# Mutating an antibody Fv against an Lrp/AsnC family regulator

The target is an Lrp/AsnC family transcriptional regulator from Candidatus Bathyarchaeota archaeon.

Target sequence: MPVLAYVLFKVNSGTEREVAQKLIEFGEVKQADIIFGEYDVVAKMVTQDLDKLEEFVSEKIRAVPNVLVTSTMIISREYKAINQIPAKK

Starting Fv, numbered sequentially along each chain: VH: EVQLVQSGAEVKKPGSSVKVSCKASGYFFSDHAISWVRQAPGQGLEWMGVIDPEDGETNYAQKFQGRVTITADESTSTAYMELSSLRSEDTAVYYCARLLDIETPVMVYWGQGTLVTVSS VL: NFMLTQPHSVSESPGKTVTISCTRSSGSISKDGVQWYQQRPGSAPTTVIYEGKIRRSGVPDRFSGSIDSSSNSASLTISGLKTEDEADYYCQSYDSSTGDVVFGGGTKLTVL

Every structure and binding effect described here is computed, not measured.

## VH L100I + V108K + Y109H

Q: The model cannot place the starting Fv reliably on the target, so its contacts are unknown. What happens when CDR-H3 trades leucine for isoleucine, valine for charged lysine, and tyrosine for the smaller histidine?

A: The mutant ranks worse, and the starting design remains the running best. Its placement is also uncertain, and the three effects cannot be separated.

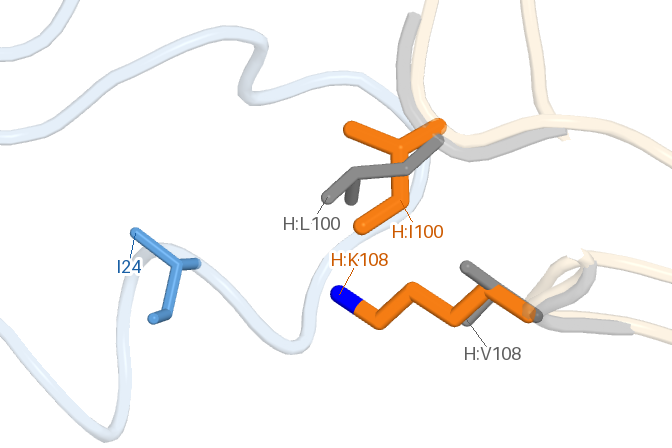
VH L100I + V108K with target I24, showing old side chains in gray, new ones in orange and target residues in blue. In every panel, a dashed line is a polar contact in that particular model; only those that persist from model to model count as bonds in the text.

## VL R56K

Q: VL R56 lies in CDR-L2, with no known partner. Lysine keeps its positive charge but replaces the flat guanidinium group with an amine. Does the difference matter?

A: This mutant is less likely to bind, by the model, and is dropped. No dependable contacts explain why.

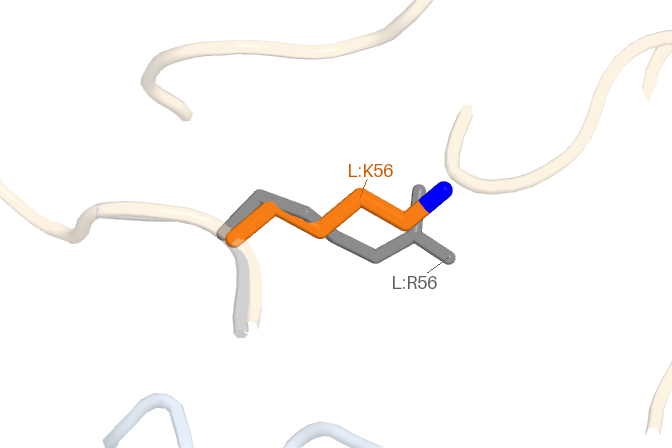
VL R56K, with no target residue near enough to draw.

## VH G26L + VL K53V

Q: Leucine replaces a flexible glycine in CDR-H1, and valine replaces a lysine in CDR-L2. How does the Fv fare with these more hydrophobic loops?

A: The pair gives a predicted loss and is left behind. The added hydrophobic surface does not settle the Fv onto a site.

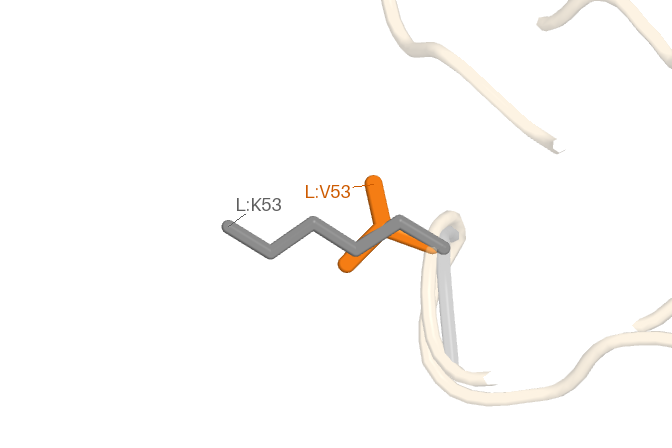
VL K53V, with no target residue within drawing range.

## VL Y50D + K53A

Q: VL Y50 is a framework residue just before CDR-L2. Turning it into aspartate and trimming VL K53 to alanine removes a ring and makes the region more negative. What follows?

A: It ranks worse than the running best. The binding geometry stays unresolved, and either mutation could be responsible.

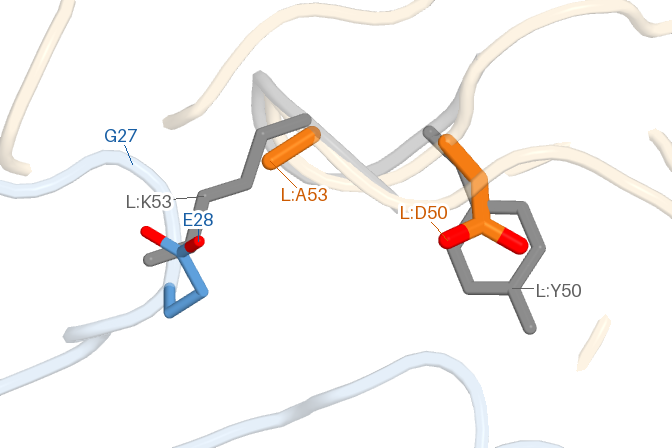
VL Y50D + K53A with target G27 and E28, the old binder overlaid on the mutant's pose.

## VH R98Y

Q: At the base of CDR-H3, a long, charged hydrogen-bond donor becomes a neutral aromatic residue. Which way does the prediction move?

A: The result is a predicted loss, so VH R98 stays. Its charge or reach may matter, though no trustworthy pose shows how.

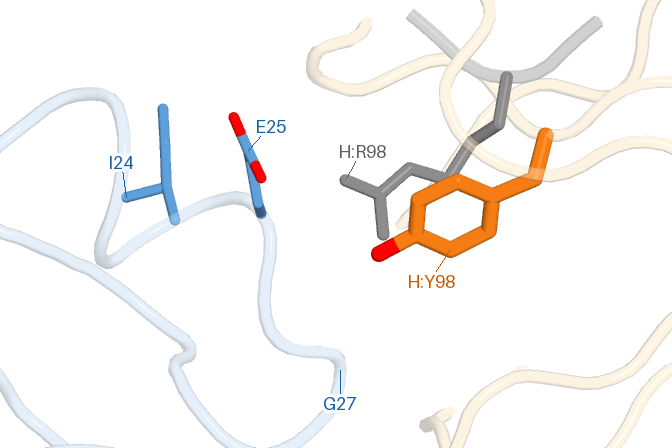
VH R98Y with target I24, E25 and G27.

## VH G26S + D101W + VL E51S

Q: CDR-H1 exchanges glycine for serine, CDR-H3 exchanges aspartate for bulky tryptophan, and CDR-L2 exchanges glutamate for serine. How does this less acidic Fv compare?

A: By the model, it is less likely to bind, and none of the mutations is kept. Without a clear placement, the cause remains open.

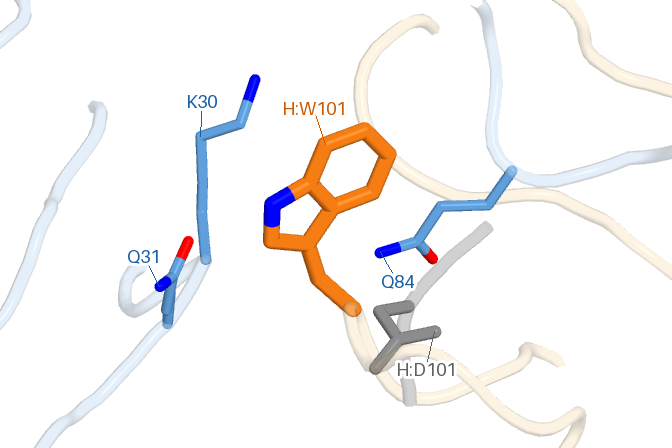
VH D101W with target K30, Q31 and Q84, the old binder overlaid on the mutant's pose.

## VL Y50S

Q: Serine keeps a hydroxyl at this framework position but holds it much closer to the backbone. Can it stand in for tyrosine?

A: The mutant ranks worse and has no settled pose. This suggests that a hydroxyl alone cannot replace tyrosine's ring and reach.

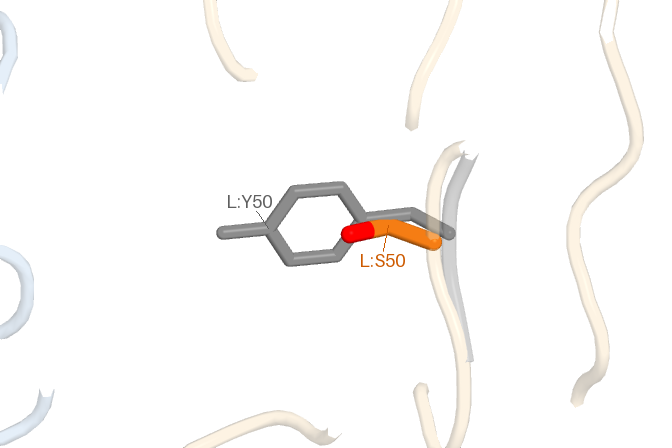
VL Y50S, with no target residue close enough to show.

## VH H32F

Q: In CDR-H1, phenylalanine preserves an aromatic ring while removing histidine's hydrogen-bonding nitrogens. What does that exchange do?

A: It brings a predicted loss, and the running best is unchanged. Polar groups may be useful here, but the pose is too uncertain to confirm that.

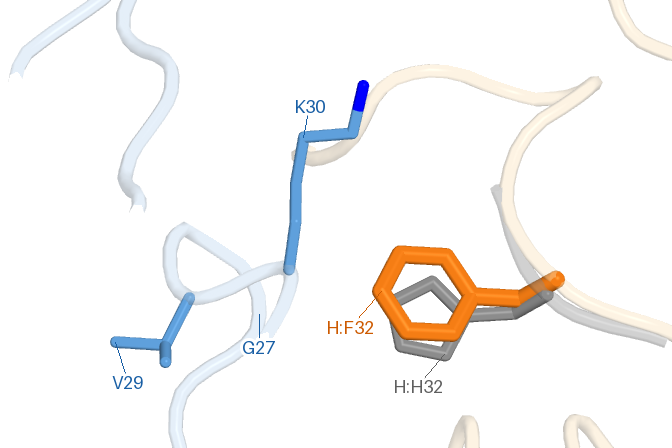
VH H32F with target G27, V29 and K30, the old binder overlaid on the mutant's pose.

## VH F28T + VL D32Y

Q: CDR-H1 gives up a phenylalanine for small, polar threonine, while CDR-L1 takes a tyrosine in place of aspartate. How does this redistribution of rings fare?

A: The model finds binding less likely, so both mutations are discarded. There are no reliable contacts to account for the result.

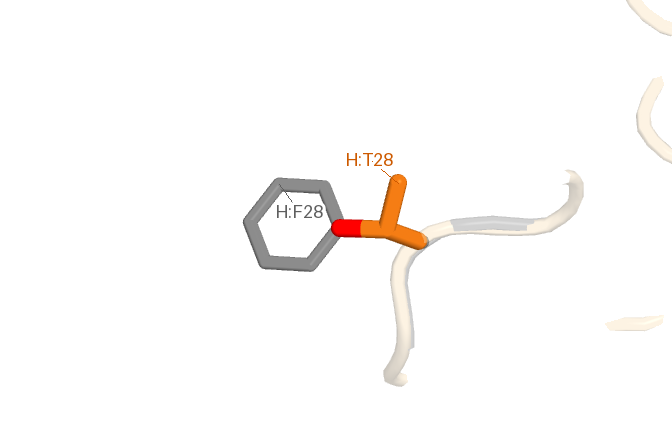
VH F28T, with no target residue near enough to appear.

## VH F28D + L100Y

Q: The same CDR-H1 phenylalanine becomes a charged aspartate, and the CDR-H3 leucine grows into a tyrosine. Where does this pair rank?

A: It ranks worse, again without a defined binding site. Lost hydrophobic surface or added bulk could be the cause, but the pair cannot distinguish them.

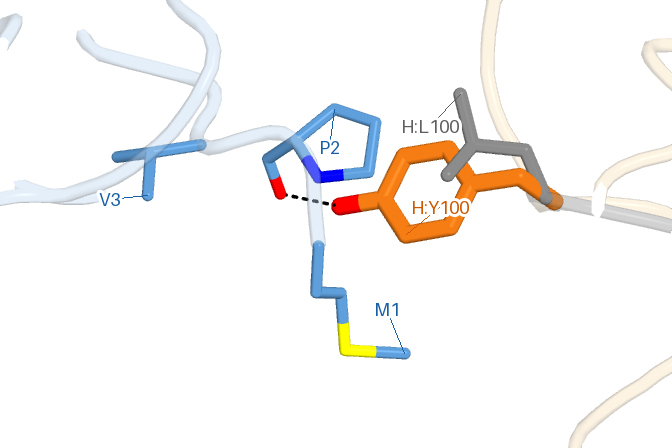
VH L100Y with target M1, P2 and V3, the old binder overlaid on the mutant's pose.

## VH L100V

Q: Valine keeps this CDR-H3 position hydrophobic, but is shorter and branches nearer the backbone. What is its effect alone?

A: A predicted loss follows, with placement still uncertain. The isoleucine and tyrosine mutants also lose, so leucine's shape may be preferred, although only valine is tested by itself.

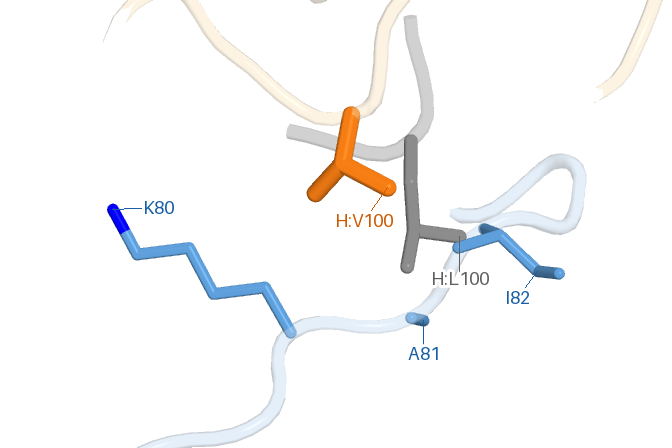
VH L100V with target K80, A81 and I82, the old binder overlaid on the mutant's pose.

## VL Y50N

Q: Asparagine offers an amide that can donate and accept hydrogen bonds. How does it compare with the framework tyrosine?

A: Binding is less likely, by the model, and no firm pose emerges. As with aspartate and serine, a small polar residue seems a poor substitute for the ring.

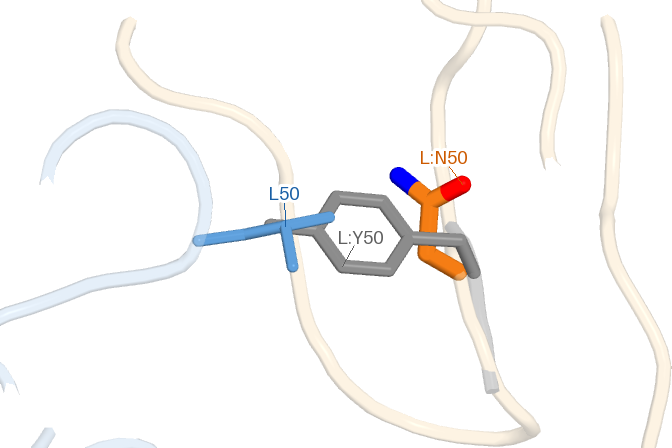
VL Y50N with target L50, the old binder overlaid on the mutant's pose.

## VH P105S

Q: Proline restricts the backbone of CDR-H3, whereas serine allows more movement. Does the ranking respond?

A: It stays about the same, and the starting design remains the running best. The pose is unresolved, but the proline appears dispensable.

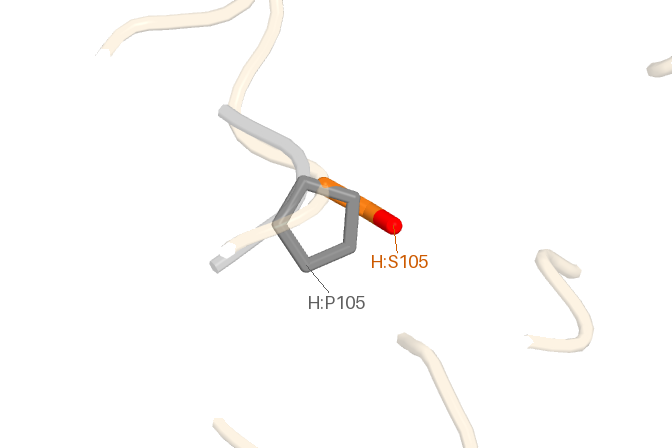
VH P105S, with no target residue within drawing range.

## VL S57T

Q: VL S57 sits in CDR-L2, with no known partner. Threonine keeps its hydroxyl and adds a methyl group. What comes of that?

A: The mutant ranks better and becomes the running best. The model now places the Fv on the target, with VL T57 hydrogen bonding through both backbone and side chain to target E25, a helix residue.

A glutamate readily accepts such bonds. Serine has the same donors, so the likely difference is that threonine's branch holds them in a more suitable orientation.

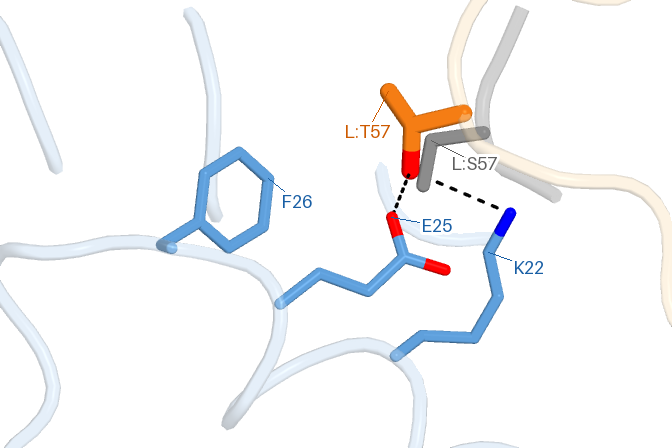
VL S57T with target K22, E25 and F26.

## VH E103K + VL R56K

Q: In the running best, which carries VL S57T, VH E103 in CDR-H3 has no consistent target contact. VL R56 lies against target E25 and forms a salt bridge with it. What happens when both become lysine?

A: The pair yields a predicted gain and is carried forward. VH K103 finds no lasting partner. VL K56 still rests against target E25 but lacks the salt bridge, and VL E51 loses a hydrogen bond to target Q21.

These contacts do not explain the gain. Since VL R56K alone ranks worse in the starting design, its effect may depend on context, or VH E103K may outweigh it.

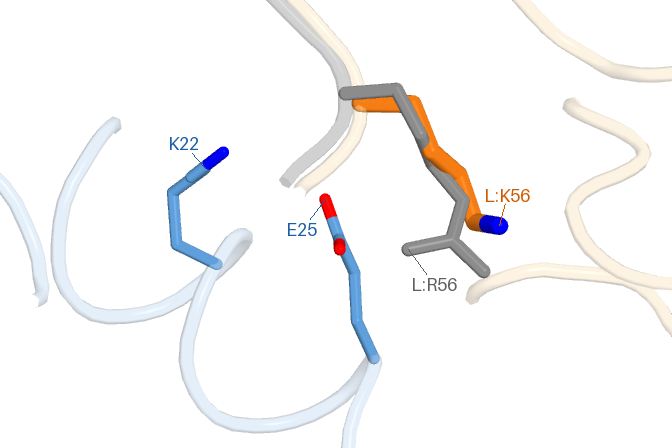
VL R56K with target K22 and E25.

## VH R98K + VL Y50K + K56Q

Q: VH R98 hydrogen bonds to the backbone of target I24. VL Y50 lies against target Q21 and E25 and hydrogen bonds to the latter, which VL K56 also touches. How do lysines at the first two positions and glutamine at the third fare?

A: The mutant ranks far worse, and the running best stands. The model can no longer place the Fv reliably.

All three mutations affect contacts with one short stretch of target helix. Lysine has neither arginine's broad hydrogen-bonding group nor tyrosine's flat face, so it plausibly fits less well at both positions. That agrees with the earlier losses at VH R98 and VL Y50, though no single mutation can be blamed here.

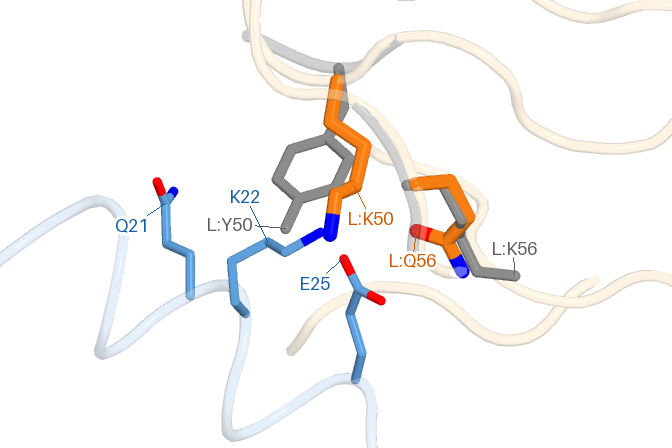
VL Y50K + K56Q with target Q21, K22 and E25, the mutant overlaid on the earlier design's pose.

## VH H32R + K103E + P105R

Q: VH H32 in CDR-H1 only grazes target I24, while VH K103 and P105 in CDR-H3 make no persistent contact. What if positions 32 and 105 become arginine and 103 returns to glutamate?

A: This mutant is more likely to bind, by the model, and becomes the running best. VH R32 rests against target I24 and hydrogen bonds to the backbone of target I24 and V29. VH E103 just brushes target K88 and K89, and VH R105 has no regular partner.

Arginine's length and donor groups suit exposed backbone carbonyls, which the phenylalanine tried earlier cannot hydrogen bond to. VH H32R is therefore a plausible contributor, but no mutant isolates it.

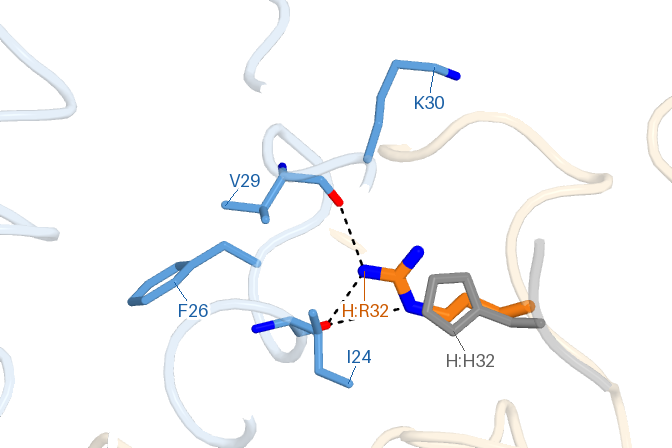
VH H32R with target I24, F26, V29 and K30.

## The design with VH H32R + P105R + VL R56K + S57T

The overall best carries these four mutations, with VH E103 restored. It ranks far better than the start, and its predicted interface is moderately confident.

Final Fv: VH: EVQLVQSGAEVKKPGSSVKVSCKASGYFFSDRAISWVRQAPGQGLEWMGVIDPEDGETNYAQKFQGRVTITADESTSTAYMELSSLRSEDTAVYYCARLLDIETRVMVYWGQGTLVTVSS VL: NFMLTQPHSVSESPGKTVTISCTRSSGSISKDGVQWYQQRPGSAPTTVIYEGKIRKTGVPDRFSGSIDSSSNSASLTISGLKTEDEADYYCQSYDSSTGDVVFGGGTKLTVL

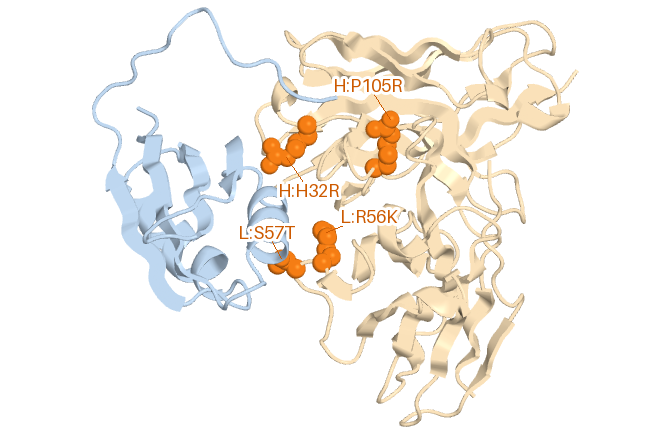
The whole final complex, with the target pale blue, the binder pale orange and side chains that differ from the start as orange spheres.

## What this target wants from a binder

The predictions favor a binder that surrounds target Q21, I24 and E25 with hydrogen-bond donors and close packing. On VL, that means tyrosine at 50, offering a ring and a hydroxyl, and threonine at 57, bonding to target K22 and E25. Along the same helix, VL E51 forms a salt bridge with target R17, VL I54 lies against target E18 and K22, the backbone of VL R55 bonds to target K22, and VL K56 touches target E25.

On VH, the model favors long donors that reach the target's backbone: R32 to target I24 and V29, R98 to target I24 and E25, and Y109 to target E25. VH L100 supplies a hydrophobic side chain against the helix.

Around this core, aromatic VH Y27 meets target G27, and VH F28 meets target K30 and V46. Acidic residues pair with lysines: VH D31 with target K30, and VH D52 and D55 with target K89, which VH I102 also touches. No mutant tests these outer contacts individually.

The predictions argue against small polar residues at VL 50, tyrosine at VH 98, phenylalanine at VH 32 and valine at VH 100, although those losses arise in a design with no reliable pose. They argue most strongly against the combination VH R98K + VL Y50K + K56Q, which replaces several of the helix's partners at once.